Redesigning a small helical binder against a SnoaL-like protein

The target is a SnoaL-like domain-containing protein from the bacterium Phaeodactylibacter, and the chain used here may be only one domain of it. The binder is an 82-residue minibinder built mostly from helices. Structures and outcomes alike are computed: what follows reports predicted shifts in binding, and nothing here was measured.

Target sequence: MKYILHLILLSWLTACQTPWLPSKAAERQIIQTLKDETRYFCERNLSKWAAQWAHVSYASKMYGGDTDFVVFSGWEAIRQHTVDHIREHPEPIEVPEVEVDYHIEYFGKTAWVFYTKKIPQGLAREARFMVQEKGVWKIARMQTIYLITDLSHAKGYDN
Starting binder: MSQEELESRFVRAAIAYVEKKGTLSDVIRAYKAAVPSSLSKEEKKKVLKRIKRRLRKPFKKEGVDPDVFIKNLQKLIAYMGH

Predicted starting complex, target first:
């Protein structure tokens, strides 16, 4: 009798904590936004790339590591940087095969997403701050650390 | 600064990097200076051909193919900061 009641209470506690655990639909949307942002950037599709970001003054983009660190504060700076980058490198690039284990931490209508991308030249460790705008999950912040280990080898061939 | 000096600075930075005596940041900066986006496709080809020729012997000493190195560097720069 008491054990059945404890199991029911544990079930209810799990259900009460469900508001902090999003639906699988929300998780899929977040992951899709991140994949789309990378894909449209690689395709050099500025308008569709921009649609994956929240266009807010508190947005930020930081990256570096084995390369120089740079920071762009506010959506306009991020947009202009990307416009300039694509103007300088207009050819579409292959979307890297991304082997990721997304770790998502939710804070109401916001989330931090952590993962590691494999890129041909090494790894990119990324953190993305996501915000939900009118039911759509968008990127507001990016922090990427590049670990570049393979400029000397084109493919996975052994030497 | 002349194109020849810009190319020489990149060659030195790339050799230092593969010898583990220089930084990737120096390589990227020197590459962008020697191979700016303002170059035509034809000029870029000529610059890269000269650079790769100069890298061949020092890179062979380190077991590195200049074509592979430049291709990977170009891919990295084109992807970086998305």
């Amino acid at each position: 009798m008491k054990y059945i009641l404890h199991l029911i209470l544990l079930s209810w506690l799990t259900a009460c904590q469900t508001p902090w655990l999003p639906s699988k639909a929300a998780e899929r949307q977040i992951i899709q936004t991140l994949k789309d942002e990378t894909r449209y950037f690689c395709e050099r599709n500025l308008s569709k790339w921009a649609a994956q970001w929240a266009h807010v003054s508190y947005a930020s983009k930081m990256y570096g590591g084995d390369t120089d660190f740079v920071v762009f504060s506010g959506w306009e700076a991020i947009r202009q940087h990307t416009v300039d980058h694509i103007r300088e490198h207009p050819e579409p690039i292959e979307v890297p095969e991304v082997e990721v284990d997304y770790h998502i931490e939710y804070f109401g209508k916001t989330a931090w997403v952590f993962y590691t991308k494999k890129i041909p030249q090494g790894l990119a460790r990324e953190a993305r701050f996501m915000v939900q705008e009118k039911g759509v999950w968008k990127i507001a912040r990016m922090q990427t650390i590049y670990l570049i280990t393979d400029l000397s080898h084109a493919k996975g061939y052994d030497n | 600064m002349s194109q020849e000096e810009l190319e020489s600075r990149f060659v030195r930075a790339a050799i230092a990097y593969v010898e583990k005596k220089g930084t990737l940041s120096d390589v990227i900066r020197a590459y962008k200076a020697a191979v700016p986006s303002s170059l035509s496709k034809e000029e870029k080809k000529k610059v890269l051909k000269r650079i790769k020729r100069r890298l061949r012997k020092p890179f062979k000493k380190e077991g590195v193919d200049p074509d592979v190195f430049i291709k990977n560097l170009q891919k990295l720069i084109a992807y970086m900061g998305h």

In the starting design, helix 4 and the tail after it do much of the work. Binder Y79 sits among the target's I93, P96, I119 and Y146 and hydrogen-bonds to the target's K117. Binder L76 rests on the target's Q121 and I148, while N72 hydrogen-bonds to the backbone of the target's L151. That leucine also meets binder residues Y17, L24 and F69. On helix 2, binder S25 hydrogen-bonds to the target's D68. The binder's tail, M80 to H82, runs past the target's K61, T67 and Y146.

Each variant below is made from the best design so far and compared with it.

1. This variant carries L24N/V64I/L73Y/A78S. On the binder, L24 packs against the target's D66, I148 and L151, V64 touches S152, L73 only grazes L151, and the backbone of A78 hydrogen-bonds to R44 and H85. Model output for L24N/V64I/L73Y/A78S: impaired binding to the target. The best design so far stays the starting one. Y73 now packs on the target's L151 and S78 adds a side-chain hydrogen bond to R44, but Y17 and F69 let go of L151, and N24 keeps only I148 plus a backbone hydrogen bond to D66. Putting a polar side chain where leucine met I148 and L151 may be part of the cost.

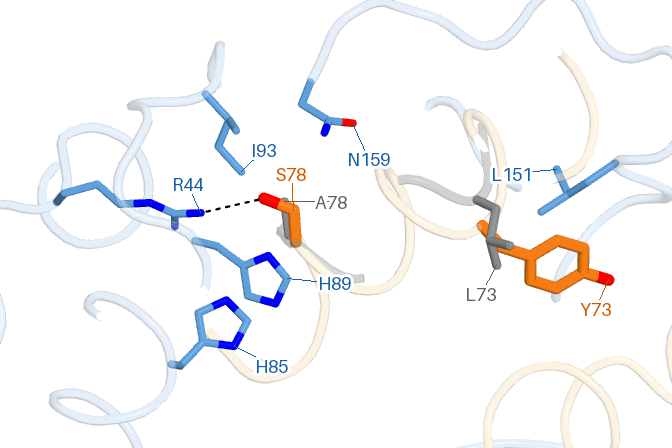
Close-up of L73Y and A78S, with the old side chains in gray, the new ones in orange and target residues, including R44, H85 and L151, in blue. The close-ups each come from a single predicted structure, whose polar contacts are dashed; the text follows the consensus of the predictions, so the two can differ.

2. The next variant combines F69M/N72R/L76F/G81N. Binder F69 packs on the target's L151, N72 hydrogen-bonds to Q121 and L151, L76 covers Q121 and I148, and the backbone of G81 hydrogen-bonds to K61. Per the model, binding after these mutations moves sharply downward relative to the best design so far, which is kept. The model settles on no clear placement for the new side chains, so their contacts can't be read. All four sites touch the target, and the loss can't be pinned on any one of them.

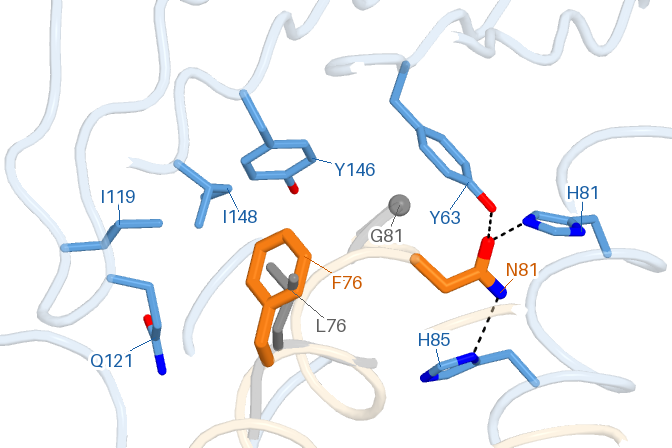
Close-up of L76F and G81N, near the target's Q121, Y146 and I148.

3. Here the mutations are L24S/S25T/V64W/F69P. Binder L24 and F69 both lean on the target's L151, S25 hydrogen-bonds to D68, and V64 touches S152. The complex formed with this variant is likely looser than with the best design so far, which again stands. S24 keeps only I148, T25 trades D68 for D66, W64 still meets S152, and P69 hardly reaches L151. Proline fits poorly inside a helix, which may contribute, though the mutations weren't separated.

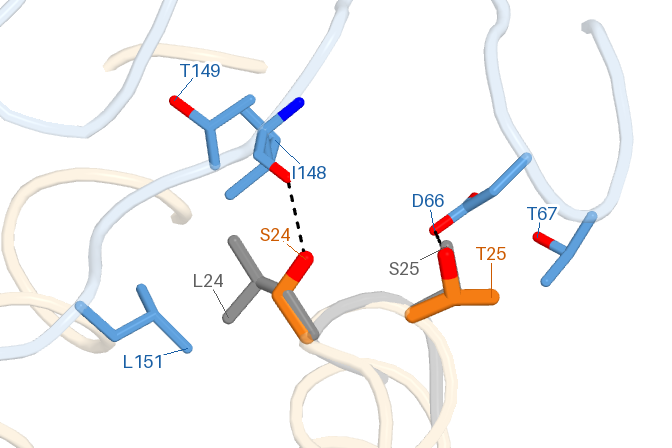
Close-up of L24S and S25T, with the old binder laid onto the new pose, near the target's D66, T67, I148 and L151.

4. This variant has V64I/M80I. Binder V64 touches the target's S152, and M80, in the tail, packs on T67 and Y146. Predicted binding with V64I/M80I is better than that of the best design so far, so both mutations are carried forward. I64 keeps S152. I80 keeps T67 and Y146, and its backbone gains a hydrogen bond to the target's Y63, while H82 loses one to R128. Isoleucine is stiffer than methionine, which may help hold the tail in place.

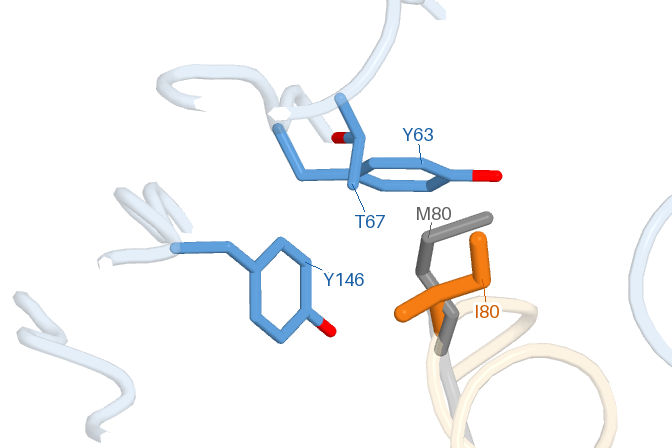
Close-up of M80I, near the target's Y63, T67 and Y146.

5. Next comes N72Y/I77L/I80K. Binder N72 hydrogen-bonds to the target's Q121 and L151, I77 grazes H85 and H89, and I80 sits on T67 and Y146 with its backbone bonded to Y63. The model's binding call for N72Y/I77L/I80K is a large loss, and the best design so far is unchanged. Y72 spreads over the target's P120, L151 and H153 but gives up the side-chain hydrogen bond to L151. K80 keeps only Y146, and S25 loses its hydrogen bonds to D68. A charged lysine is probably a poor replacement for a greasy residue at 80, though N72Y may matter as much.

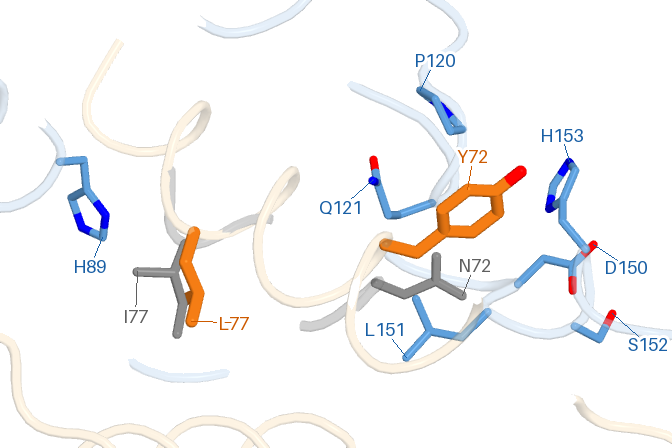
Close-up of N72Y and I77L, near the target's H89, P120, Q121, L151 and H153.

6. This variant pairs L24A with Y79P. Binder L24 now packs on the target's D66 and I148, and Y79 fills the patch made by I93, P96, I119 and Y146 while hydrogen-bonding to K117. Model output for L24A/Y79P: severely impaired binding to the target. The best design so far is kept. No trustworthy pose comes out for either new residue. Proline offers neither the aromatic ring nor the hydroxyl of Y79, a plausible reason for the drop.

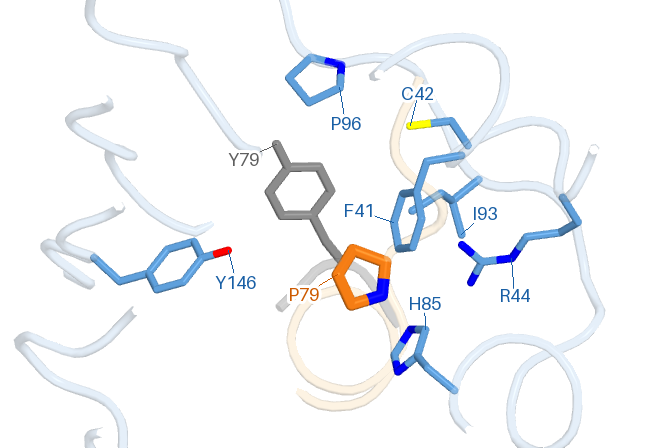
Close-up of Y79P, with the variant laid onto the earlier design's pose, near the target's C42, I93, P96 and Y146.

7. L24A returns, now with S37A/I77V. Binder L24 packs on the target's D66 and I148, S37 sits against E88 from a loop, and I77 grazes H85 and H89. Per the model, binding after L24A/S37A/I77V moves upward relative to the best design so far, and all three mutations are kept. A24 holds on to I148, A37 to E88, and V77 still only grazes its histidines. Around them, Y17 gains a hydrogen bond to the backbone of L151, and S25 swaps its D68 hydrogen bonds for packing on D66. The contacts don't clearly explain the gain, but they show that L24A can be tolerated, which casts more suspicion on Y79P in the previous variant.

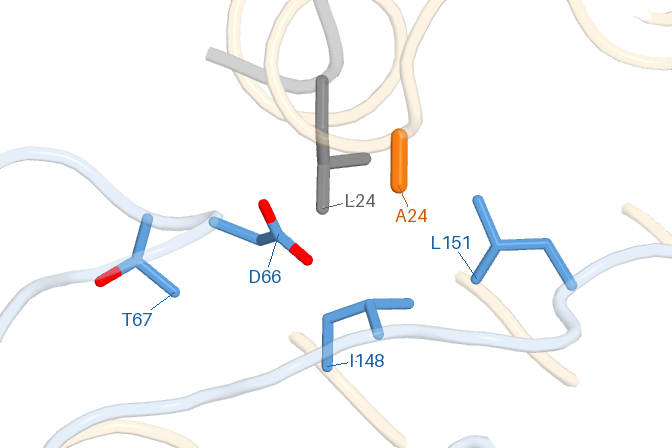
Close-up of L24A, near the target's D66, T67, I148 and L151.

8. This variant carries Y17F/I64F/L73N. Binder Y17 packs on the target's L151 and hydrogen-bonds to its backbone, I64 touches S152, and L73 grazes L151. The complex with Y17F/I64F/L73N is likely much looser than with the best design so far, which stays in place. F17 keeps the packing but, lacking a hydroxyl, loses the hydrogen bond. F64 reaches H153 as well as S152, yet S25 and I80 drop contacts with D66 and T67. Which mutation does the damage is unclear.

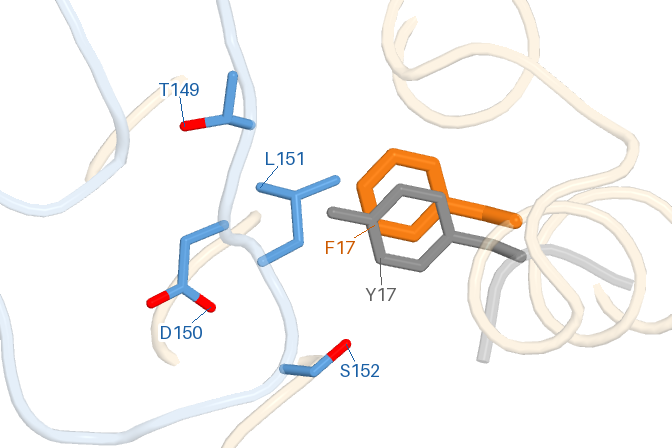
Close-up of Y17F, near the target's T149, D150, L151 and S152.

9. Now I64P/L76N. Binder I64 rests on the target's S152, and L76 packs on Q121 and I148. Predicted binding of this variant is far worse than that of the best design so far, so neither mutation is kept. Neither new residue is placed with confidence. Asparagine is a poor partner for the greasy side chain of I148, which may explain some of the loss.

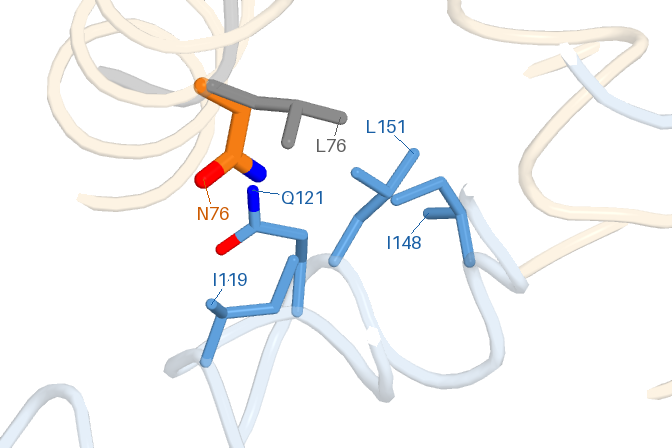
Close-up of L76N, near the target's I119, Q121, I148 and L151.

10. This variant has V11A/Y17F/S25N/E62Q. Binder V11 and E62 have no steady contact with the target, Y17 packs on L151 and hydrogen-bonds to its backbone, and S25 packs on D66. The binding call for V11A/Y17F/S25N/E62Q is a predicted gain, and all four mutations are carried forward. F17 packs on the target's T149 and L151. N25 hydrogen-bonds to D68 through its side chain and to D66 through its backbone, and R29 now packs on D68. Asparagine's longer polar side chain, compared with serine's, probably helps it engage this acidic stretch.

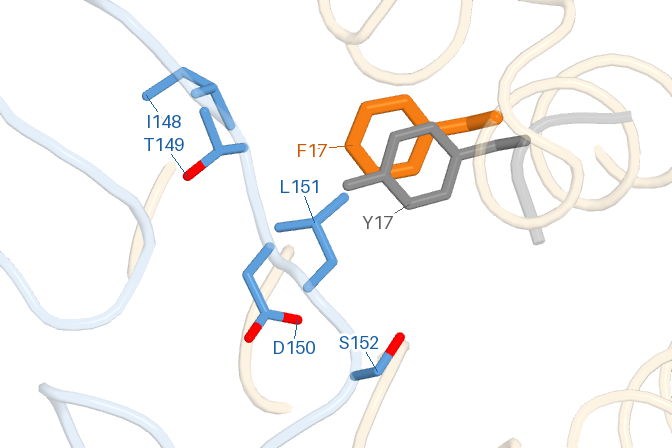
Close-up of Y17F, near the target's I148, T149, L151 and S152.

11. Next is F69Q/Y79F. Binder F69 packs on the target's L151, and Y79 packs on C42, I93, P96 and I119 while hydrogen-bonding to K117. Model output for F69Q/Y79F: much weaker binding to the target, so the best design so far remains. Q69 still touches L151. F79 keeps C42, I93 and P96 but loses I119 and the hydrogen bond to K117. The missing hydroxyl is a likely contributor, although F69Q may share the blame.

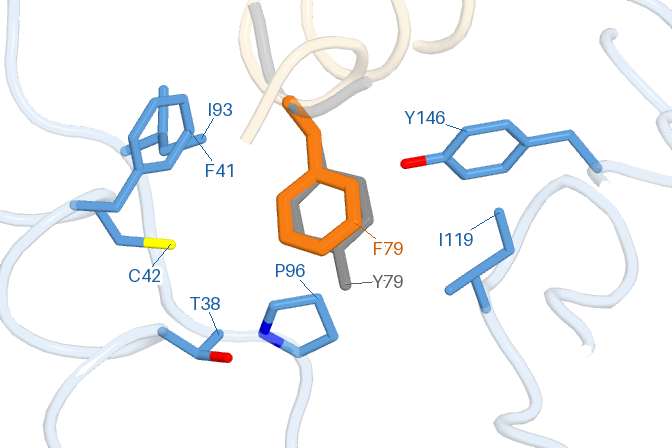
Close-up of Y79F, near the target's C42, I93, P96 and I119.

12. This variant combines F17I/R29I/F69W/L76K. Binder F17 packs on the target's T149 and L151, R29 forms a salt bridge with D68, F69 packs on L151, and L76 covers Q121 and I148. Per the model, binding moves steeply downward relative to the best design so far, which is kept. The new side chains can't be placed reliably. Isoleucine at 29 can't form the salt bridge, one probable cost among several possible ones.

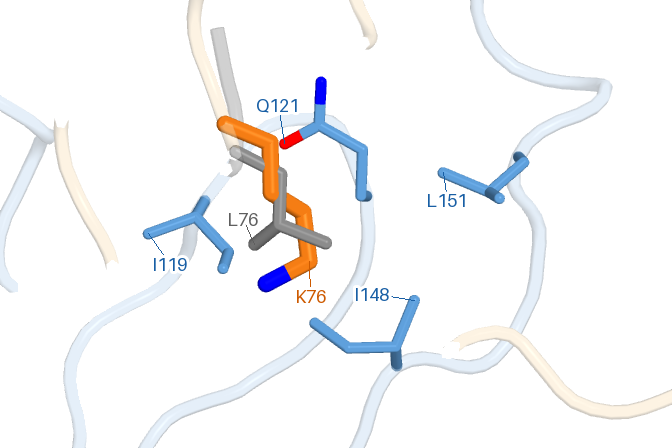
Close-up of L76K, near the target's I119, Q121, I148 and L151.

13. Here the mutations are F17K/V68E/F69I/L73W. Binder F17 and F69 pack on the target's L151, V68 sits on H153 and A154, and L73 grazes L151. The complex with this variant is likely far looser than with the best design so far, which holds its place. Again the model gives no dependable contacts. Charged side chains at 17 and 68 would replace greasy ones, which probably hurts, but the four mutations can't be told apart.

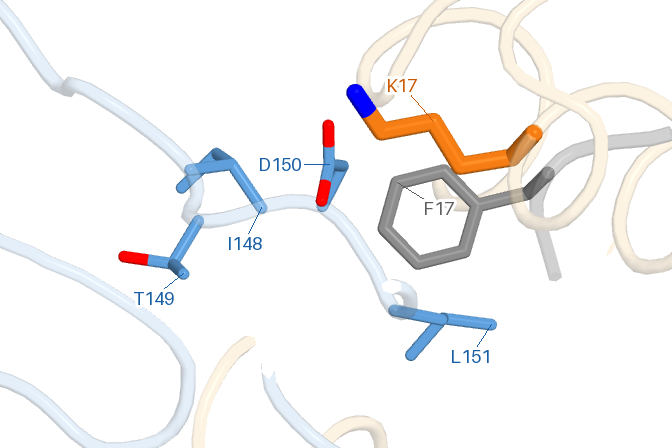
Close-up of F17K, near the target's I148, T149, D150 and L151.

14. Now A37L/G81F. Binder A37 packs on the target's E88, and the backbone of G81 hydrogen-bonds to K61 and Y146. Predicted binding with A37L/G81F is far worse than that of the best design so far, so both are dropped. No clear pose emerges. Phenylalanine is much bulkier than glycine and may not fit where the tail's backbone runs close to the target, though A37L is not cleared.

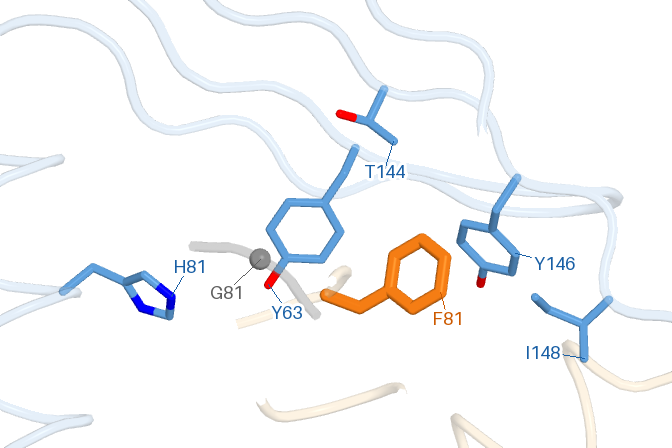
Close-up of G81F, near the target's Y63, H81, Y146 and I148.

15. This variant changes L6R/R12S/L39F, with positions 6 and 12 on helix 1 and 39 in a loop. None of the original residues has a steady contact with the target. The binding call for L6R/R12S/L39F is no predicted change, and the best design so far is retained. The new residues don't touch the target either, which fits the result. Elsewhere, binder K71 comes to rest on the target's N159, with no evident benefit.

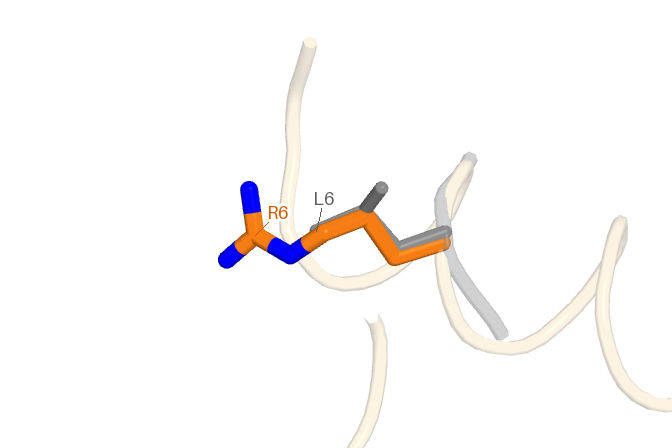
Close-up of L6R, where no target residue is close enough to be drawn.

16. Next comes A24V/N25S/K60E/I64V. Binder A24 packs on the target's I148, N25 hydrogen-bonds to D66 and D68 and packs on T67, K60 has no steady contact, and I64 touches S152. Model output for A24V/N25S/K60E/I64V: impaired binding to the target, so the best design so far stays. V24 gains D66 and V64 keeps S152. S25 retains some hydrogen bonding but loses its packing on D66 and T67, and R29 no longer packs on D68. Serine's smaller side chain probably weakens this corner.

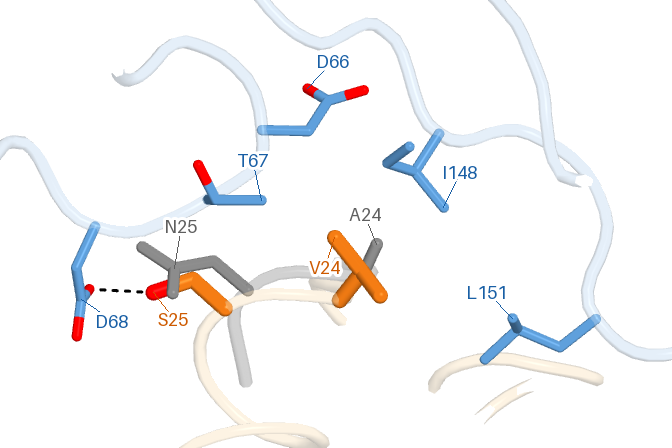
Close-up of A24V and N25S, near the target's D66, T67, D68 and I148.

17. The variant K45E/Q74R changes residues on helices 3 and 4 that have no steady contact with the target. Per the model, binding moves neither up nor down relative to the best design so far, which is kept. The new residues stay clear of the target too, so the flat result is unsurprising, even with a charge reversed at 45.

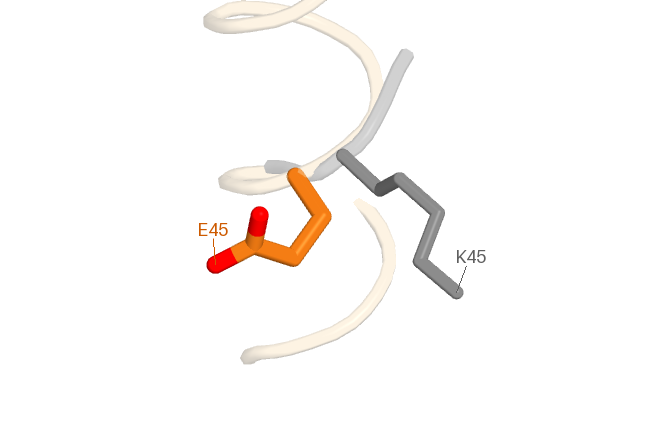
Close-up of K45E, where no target residue is close enough to be drawn.

The best design overall is therefore the one reached with V11A/Y17F/S25N/E62Q, which also carries L24A, S37A, V64I, I77V and M80I. Its predicted binding is far better than that of the starting design.

Final binder: MSQEELESRFARAAIAFVEKKGTANDVIRAYKAAVPASLSKEEKKKVLKRIKRRLRKPFKKQGIDPDVFIKNLQKLVAYIGH

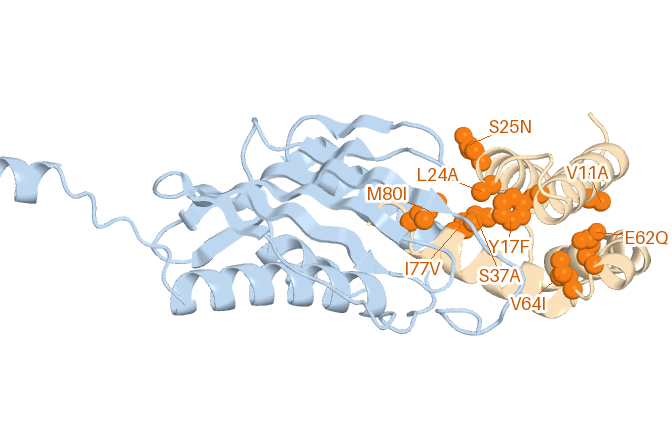
The whole final complex, with the target in pale blue, the binder in pale orange, and the side chains that differ from the start shown as orange spheres.

What does this target want from a binder? The predictions favor a greasy helix 4 with a few well-placed polar groups. Y79 should stay tyrosine: it offers a ring to the target's I93 and P96 and a hydrogen bond to K117, and both replacements come with large predicted losses. L76 should stay greasy but not bulky, since phenylalanine, asparagine and lysine all appear in variants that fare far worse. N72 suits its place near Q121 and L151 better than arginine or tyrosine seems to, and no replacement for F69 appears in a winning variant. These mutations always came in company, so each lesson is a leaning.

On helix 2, the predictions favor a small, greasy residue at 24 and asparagine at 25, with R29 nearby to pair with the target's acidic D68. Phenylalanine at 17 appears in both a losing and a winning variant, so it is acceptable in the right setting, while lysine and isoleucine there appear only in losing ones. In the tail, isoleucine at 80 and glycine at 81 look best. At 64, isoleucine is the safest choice, though its own effect was never isolated.

What to avoid is proline at contact positions, charge where the binder meets the target's greasy residues, and bulk at 81. Surface positions far from the target, such as 6, 12, 39, 45 and 74, appear free to vary, but the predictions give no reason to expect tighter binding from them.